# Designing a minibinder against the IS66 accessory protein TnpB

The target was TnpB, an accessory protein of an IS66 family insertion sequence from Erysipelotrichaceae, and the chain used may be just one domain of it. The site centered on one of its β-strands, together with the neighboring loops and helices. The starting design was a 93-residue minibinder.

Target sequence: MKLVRDDVRLYLITGTVDMRMGIDGYIAVVQNRLHMNVFDNSIFLFCNKDHSKLKMLYWDSTGFWLFYKRLEKGNHFKWIRDEENHSAVISEEQYGWLMQGLKIDQKRSIEAVSKKYA

Starting design: GRYRERLSSGGVEYDVEYDEDSVEISFRDLNGNEHEIQARSANFQRFVAAAGTLEELIENPSRFVRRAARIMGISPRTAAIFFFFFVAYLESQ

In silico complex, binder last:
Amino acid sequence: MKLVRDDVRLYLITGTVDMRMGIDGYIAVVQNRLHMNVFDNSIFLFCNKDHSKLKMLYWDSTGFWLFYKRLEKGNHFKWIRDEENHSAVISEEQYGWLMQGLKIDQKRSIEAVSKKYA
Amino acid sequence: GRYRERLSSGGVEYDVEYDEDSVEISFRDLNGNEHEIQARSANFQRFVAAAGTLEELIENPSRFVRRAARIMGISPRTAAIFFFFFVAYLESQ
Repeated sequence: MKLVRDDVRLYLITGTVDMRMGIDGYIAVVQNRLHMNVFDNSIFLFCNKDHSKLKMLYWDSTGFWLFYKRLEKGNHFKWIRDEENHSAVISEEQYGWLMQGLKIDQKRSIEAVSKKYA
Repeated sequence: GRYRERLSSGGVEYDVEYDEDSVEISFRDLNGNEHEIQARSANFQRFVAAAGTLEELIENPSRFVRRAARIMGISPRTAAIFFFFFVAYLESQ
């Protein structure tokens, strides 16, 4: 099997995004607001203001997928806050922690990025 | 026409709506979290035609579905529905 998991890049979008949109709405956010390439073997992760809802946008070479998860009442994702950068690349390990409701600011990845932008 | 199905697997109930061009799957996982998958992809039609049933893919997750499940923080069984078209397509190439 070609090109599956090792090439997929995970972009966490740090700003708040409207969770009422469909596939075309998030394509427009990526292309027109963030000026990023929706077709480039990437998954884009979006979160709402209170961090209870997540959407992920993916292009599979013939079409788009949109994944949605809403956490049980009272729970929230520990999303990365970054007022200067609209996105961050995260590892599979960081994504796993995020989905378990854990912080992803481990020293290896997040501190290096923070020092670069601080 | 648009079709609607309700599937049950692993204690979870899945609502599936689909037509020639799109699919929407919604469910509540065992932790109470809500999920929805929407796809507008020619790969869905190919895998439904080739695989026989969505239920069969849910019951026999591949290693790629398991990797995707880990990335998303959900069970492999749930990820099979989530990535039915994504991972099954990649695995078939």

In the starting model, the binder's strand 4 paired through backbone hydrogen bonds with the target strand running from F64 to R70, and the start of the binder's helix 1 met the target's D60–T62 loop. All structures here were computed, and every effect on binding was judged from those models rather than measured. Each step edited the working design, the best so far, and was compared with it.

## A binder loop and the pairing strand

Step 1 made S75→P in a binder loop and came out ahead in the prediction. Neither residue held a lasting contact with the target. The binder repositioned, and its A42, N43 and R67 lost hydrogen bonds involving backbone atoms, so the contacts did not explain the gain. Proline may have helped by restricting the loop. The edit entered the working design.

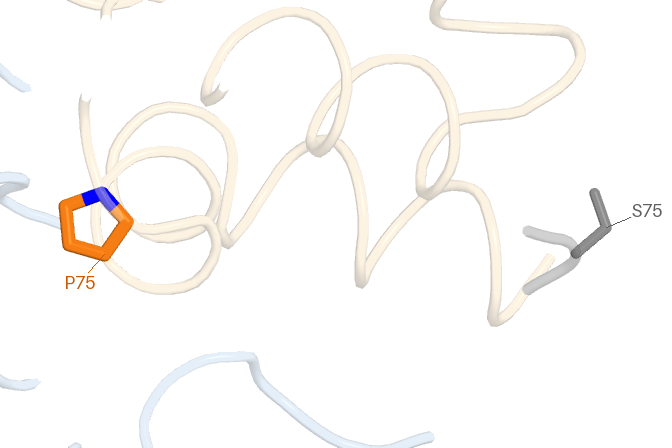
S75→P, with the old binder laid onto the new pose and no target residue near enough to draw; close-ups show old side chains in gray, new ones in orange and target residues in blue. The close-ups each come from a single predicted structure, whose polar contacts are dashed; the text counts only contacts that most of the models share.

In step 2, R40→M on strand 4 was predicted to weaken binding. Methionine preserved the packing against target I23 and the backbone hydrogen bond to target F64, but the salt bridge to target D24 disappeared and the binder moved. This suggested that the position needed arginine's charged tip as well as its nonpolar stem.

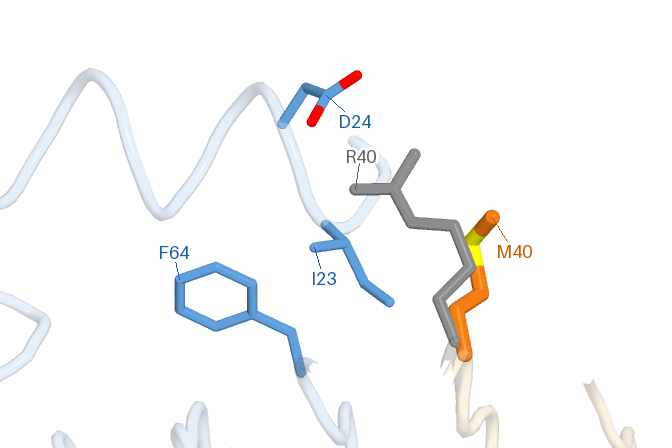
R40→M beside target I23, D24 and F64.

Step 3 tried A39→F, also on strand 4, and was predicted to be tolerated, with no real change. Like alanine, the ring lay against target W65, and it also reached target G63. In the adjusted pose, binder S41 gained a hydrogen bond to the backbone of target T62, while binder F86 lost contact with W65. Gains and losses may have cancelled, and A39 stayed.

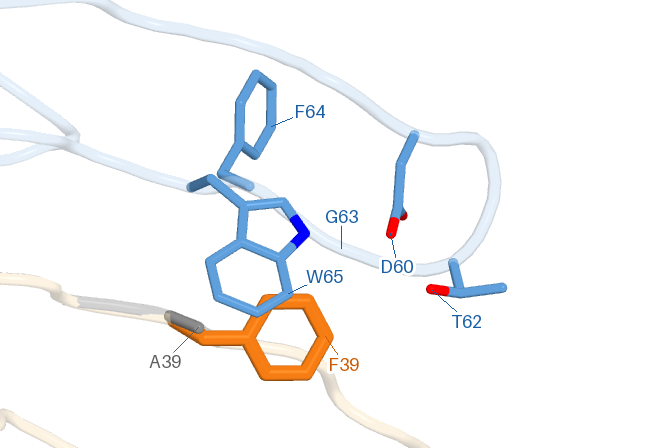
A39→F with target residues including G63, F64 and W65.

With N33→Q, step 4 came out behind in the prediction. Both amides rested against target K69 and L71, but asparagine hydrogen-bonded to the backbone of target E72, whereas glutamine bonded to K69. The shorter side chain seemed better matched to that backbone partner, which is less mobile than a lysine tip.

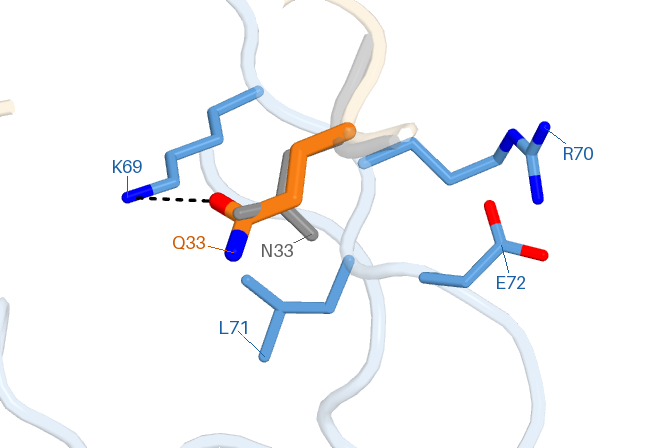
N33→Q among target K69, R70, L71 and E72.

Step 5 combined H35→A + E36→L on strand 4 and was predicted to destabilize the complex. Histidine had leaned on target K69, which alanine only grazed. Leucine kept glutamate's backbone bond and packing with target Y68. The binder shifted and found contacts elsewhere, but its R28 lost the salt bridge to target E72 and its N33 left K69 and L71. This end of the pairing appeared to loosen, though neither edit could be blamed alone.

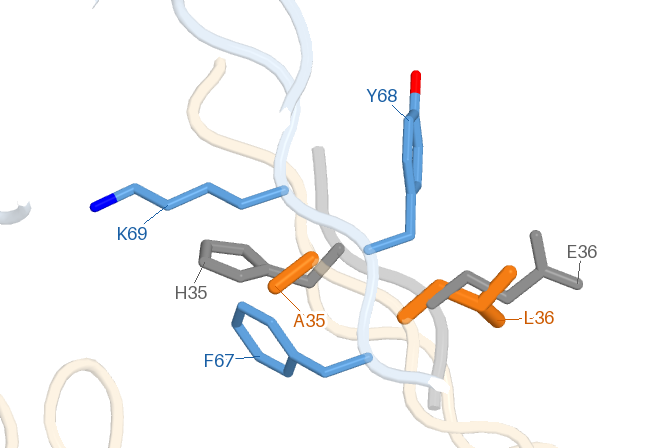
H35→A + E36→L facing target F67, Y68 and K69.

Q38→F, in step 6, was predicted to bind more weakly. The backbone bond to target L66 survived, but the side chain traded contact with L66 for target I23. As the pose changed, binder A42 and N43 regained backbone bonds to target T62, while binder F86 came away from target W65. The bulky ring may have suited the surroundings less well than a flexible glutamine.

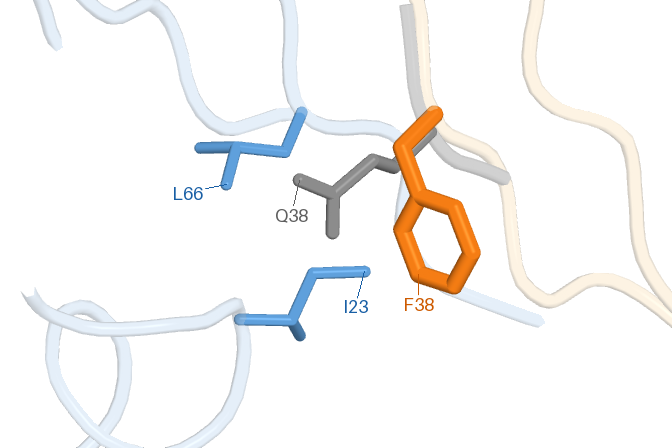
Q38→F near target I23 and L66.

## Helix 4 and the strand's side chains

Step 7 introduced F84→L in the binder's helix 4, an edit predicted to be advantageous. Phenylalanine had touched target V4, and leucine touched both V4 and R5. A smaller, still hydrophobic side chain plausibly fitted more closely against the target's N-terminal segment. L84 joined P75 in the working design.

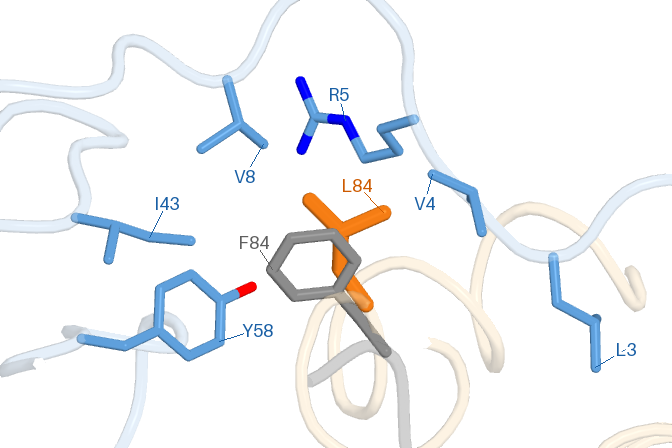
F84→L with target residues including L3, V4 and R5.

In step 8, F86→A in the same helix came out behind in the prediction. The phenylalanine had nestled against target W65 and F67, whereas alanine scarcely reached F67. The binder moved, its I81 losing a backbone bond to target Y58 and its L84 losing target V4. Removing the ring probably left the target's aromatic patch poorly covered.

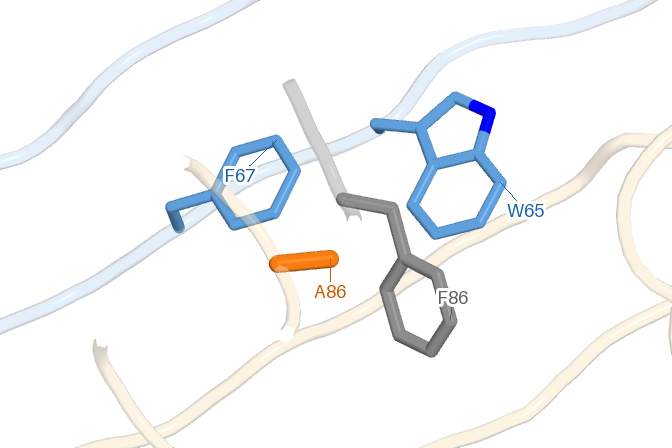
F86→A opposite target W65 and F67.

Step 9, I37→L on strand 4, was predicted to be severely damaging. Both isomers contacted target W65 and F67, yet the pose changed, and binder I81, L84 and F85 lost their respective contacts with target Y58, V4 and I43. Isoleucine branches at its β-carbon and favors strands, so its shape may have helped keep the strand and helix seated together.

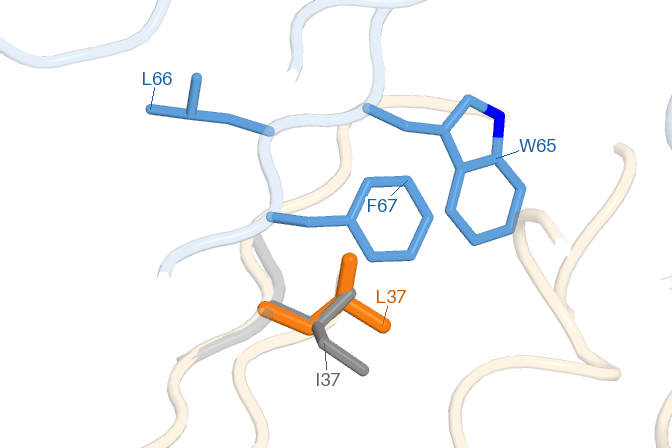
I37→L against target W65, L66 and F67.

Step 10 paired N31→R in a binder loop with H35→I, and weaker binding was predicted. Arginine, like asparagine, only brushed target E72 and formed no salt bridge. Isoleucine kept histidine's contact with target K69 and added F67. However, the binder shifted and lost the same helix 4 contacts as in step 9, which may have outweighed the local gain. The two edits' effects could not be separated.

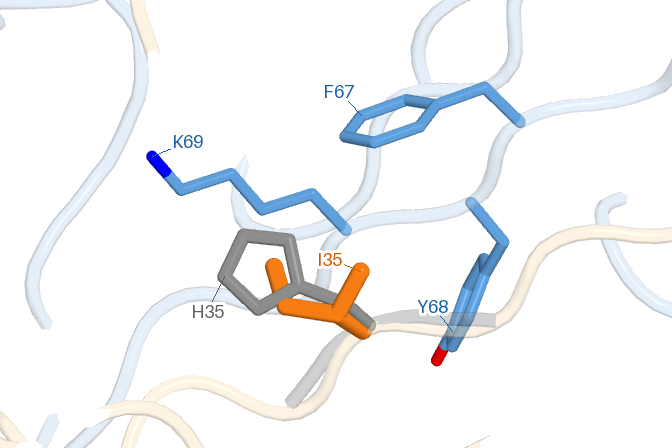
H35→I beside target F67, Y68 and K69.

R77→S, in step 11, fell far behind in the prediction. Neither side chain at this helix 4 position made a persistent target contact, so no direct loss explained the result. The binder did move, with its I81, L84 and F85 losing contacts to target Y58, V4 and M56, respectively. Serine favors helices less than arginine does and may have unsettled this one.

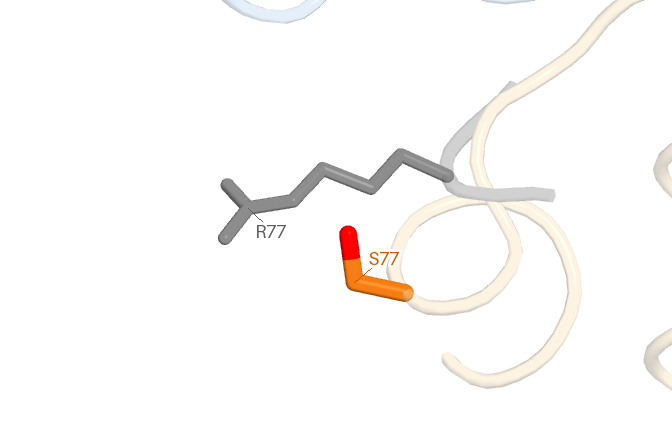
R77→S, with the old binder laid onto the new pose and no target residue close enough to draw.

## Around the target's D60–T62 loop

Step 12 made N43→T + F82→R and was predicted to stabilize the complex greatly. At the start of helix 1, threonine kept asparagine's hydrogen bond and packing with target T62 and added a bond from its backbone. In helix 4, phenylalanine had only skimmed target D60 and W65. Arginine lay against D60, a plausible match for a positive side chain, although no salt bridge was seen. Its backbone also took over the bond to target Y58 from binder I81.

Nearby, binder F83, F85 and A88 gained contacts with target D60, V4 and L3, respectively. Neither edit was tested alone, so they shared the credit, and both were carried forward.

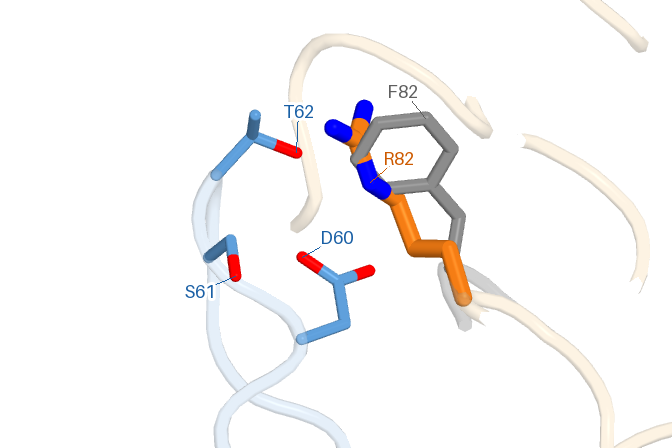
F82→R next to target D60, S61 and T62.

In step 13, A42→R was predicted to bind far more weakly. Alanine, in helix 1, had made a backbone-to-backbone bond with target T62, but arginine held no lasting contact. Binder T43 also lost its backbone bond and packing with T62. The long side chain probably prevented the helix from approaching the loop closely.

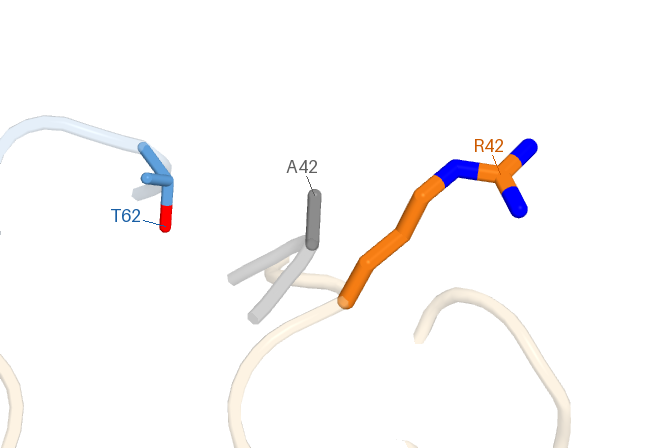
A42→R near target T62.

## The strands and the hydrophobic face

Step 14 applied H35→Q + R40→N and was predicted to be highly damaging. The model could no longer place the binder reliably, so no new contacts could be read. Histidine had touched target K69, and arginine had engaged target I23, D24 and F64. Losing the positive charge was a plausible contributor, given step 2, but the glutamine may also have mattered.

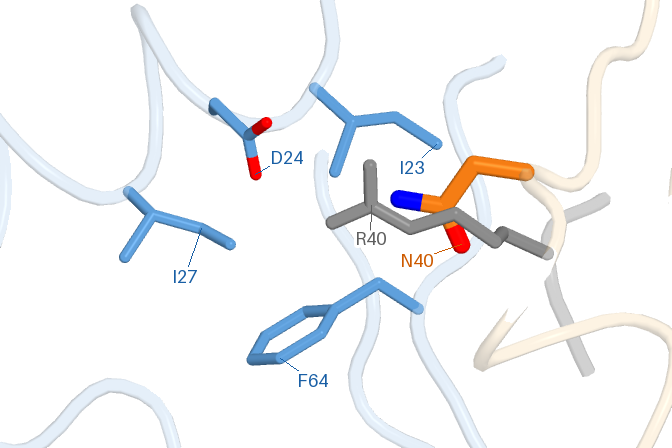
R40→N with target I23, D24, I27 and F64.

R28→V + L84→S put step 15 behind in the prediction. On strand 3, valine removed an unfavorable approach to the positively charged target R70, but also the salt bridge to target E72. In helix 4, leucine's packing with target L3 and V4 gave way to serine's faint contact with target Y58. Either loss could have accounted for the result.

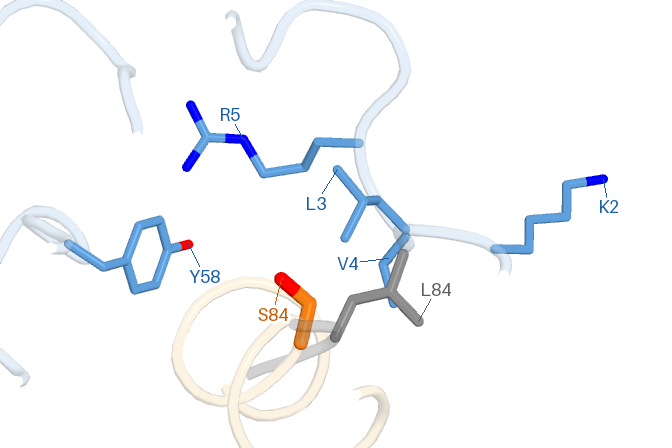
L84→S with target residues including L3, V4 and Y58.

Step 16, Q38→P, was predicted to destabilize the complex severely, and no trustworthy binding arrangement emerged. Glutamine's backbone had hydrogen-bonded to target L66. Proline lacks an amide hydrogen and fits poorly within a β-strand, so it probably disrupted the pairing.

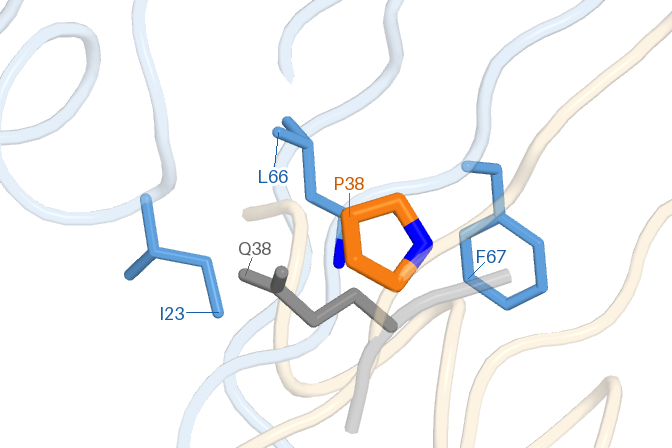
Q38→P, laid onto the earlier design's pose, with target I23, L66 and F67.

In step 17, R40→P came out far behind in the prediction, and the binder's placement was again uncertain. Proline could supply neither arginine's charge for target D24 nor its reach toward target I23, and it likely compromised the backbone bond to target F64. That added backbone cost would fit a larger penalty than methionine's.

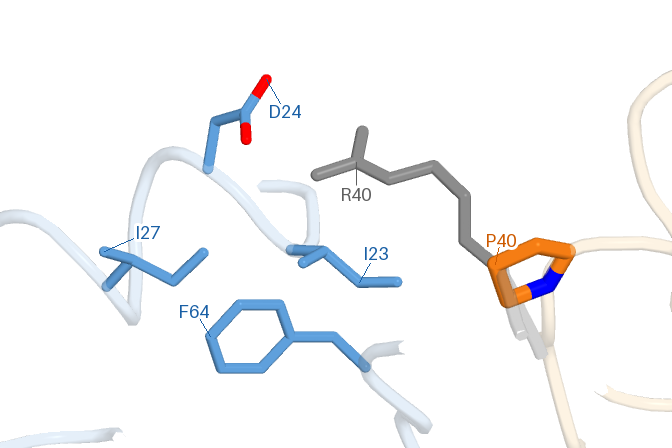
R40→P with target I23, D24, I27 and F64.

Step 18 made I81→S + F85→A in helix 4, and much weaker binding was predicted. Isoleucine had rested against target R5, while serine found no regular partner. Phenylalanine had bonded through its backbone to target L3 and packed among target V4, I43, M56, F67 and Y95, whereas alanine touched only target Y58. Binder S41 and A42 also lost bonds to the D60–T62 loop. Emptying the ring's hydrophobic pocket seemed the likelier cause, though it was not isolated.

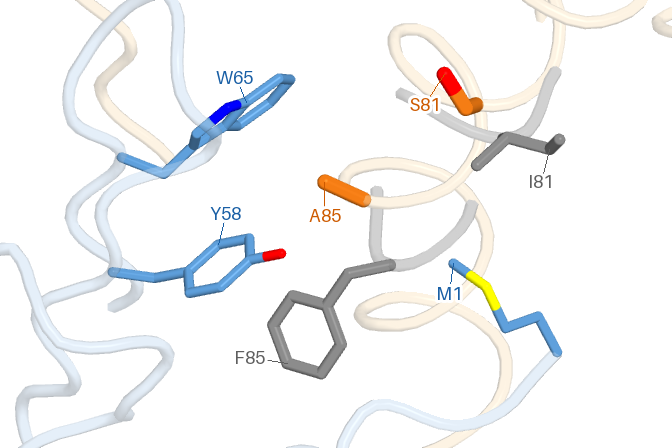
I81→S + F85→A, with the old binder laid onto the new pose and target M1, Y58 and W65 drawn.

For R40→A + F86→A, in step 19, the predicted damage was large. A40 gave up the interactions with target I23 and D24 and merely brushed F64, while A86 hardly reached target W65 and F67. The binder shifted, and its S41 lost hydrogen bonds to target D60 and T62. The result agreed with the earlier single edits at both positions, without showing each one's share.

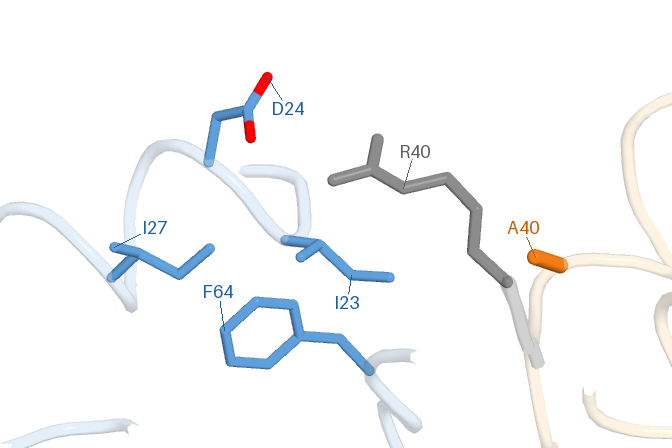
R40→A with target I23, D24, I27 and F64.

## The interface as a whole

The best design was the one from step 12, carrying N43→T + S75→P + F82→R + F84→L. It came out far ahead of the starting design in the prediction, with a confidently modelled interface.

Final design: GRYRERLSSGGVEYDVEYDEDSVEISFRDLNGNEHEIQARSATFQRFVAAAGTLEELIENPSRFVRRAARIMGIPPRTAAIRFLFFVAYLESQ

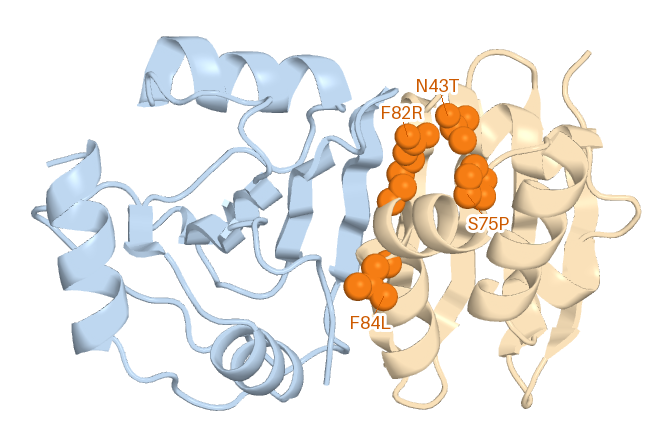
The whole final complex, with the target in pale blue, the binder in pale orange and side chains that differ from the start as orange spheres.

The predictions favored an unbroken binder strand paired with target F64–R70. Along it, they preferred asparagine at 33 for the backbone of target E72, β-branched isoleucine at 37 against target W65 and F67, and glutamine over phenylalanine at 38. Position 40 was best served by arginine, which covered target I23 while pairing with D24. Position 39 accepted either alanine or a ring.

On helix 4, the models favored hydrophobic side chains of suitable size: leucine at 84 against target L3 and V4, phenylalanine at 86 over target W65 and F67, and probably phenylalanine at 85 in the pocket lined by target I43, M56 and Y95. At the target's D60–T62 loop, they preferred a small residue at binder position 42, and threonine at 43 together with arginine at 82.

The changes to avoid, by these predictions, were proline in the pairing strand, loss of the charge at 40, bulk at 42, and trimming of the helix's hydrophobic face to alanine or serine. Even residues without steady target contacts mattered, with proline favored over serine at 75 and arginine over serine at 77.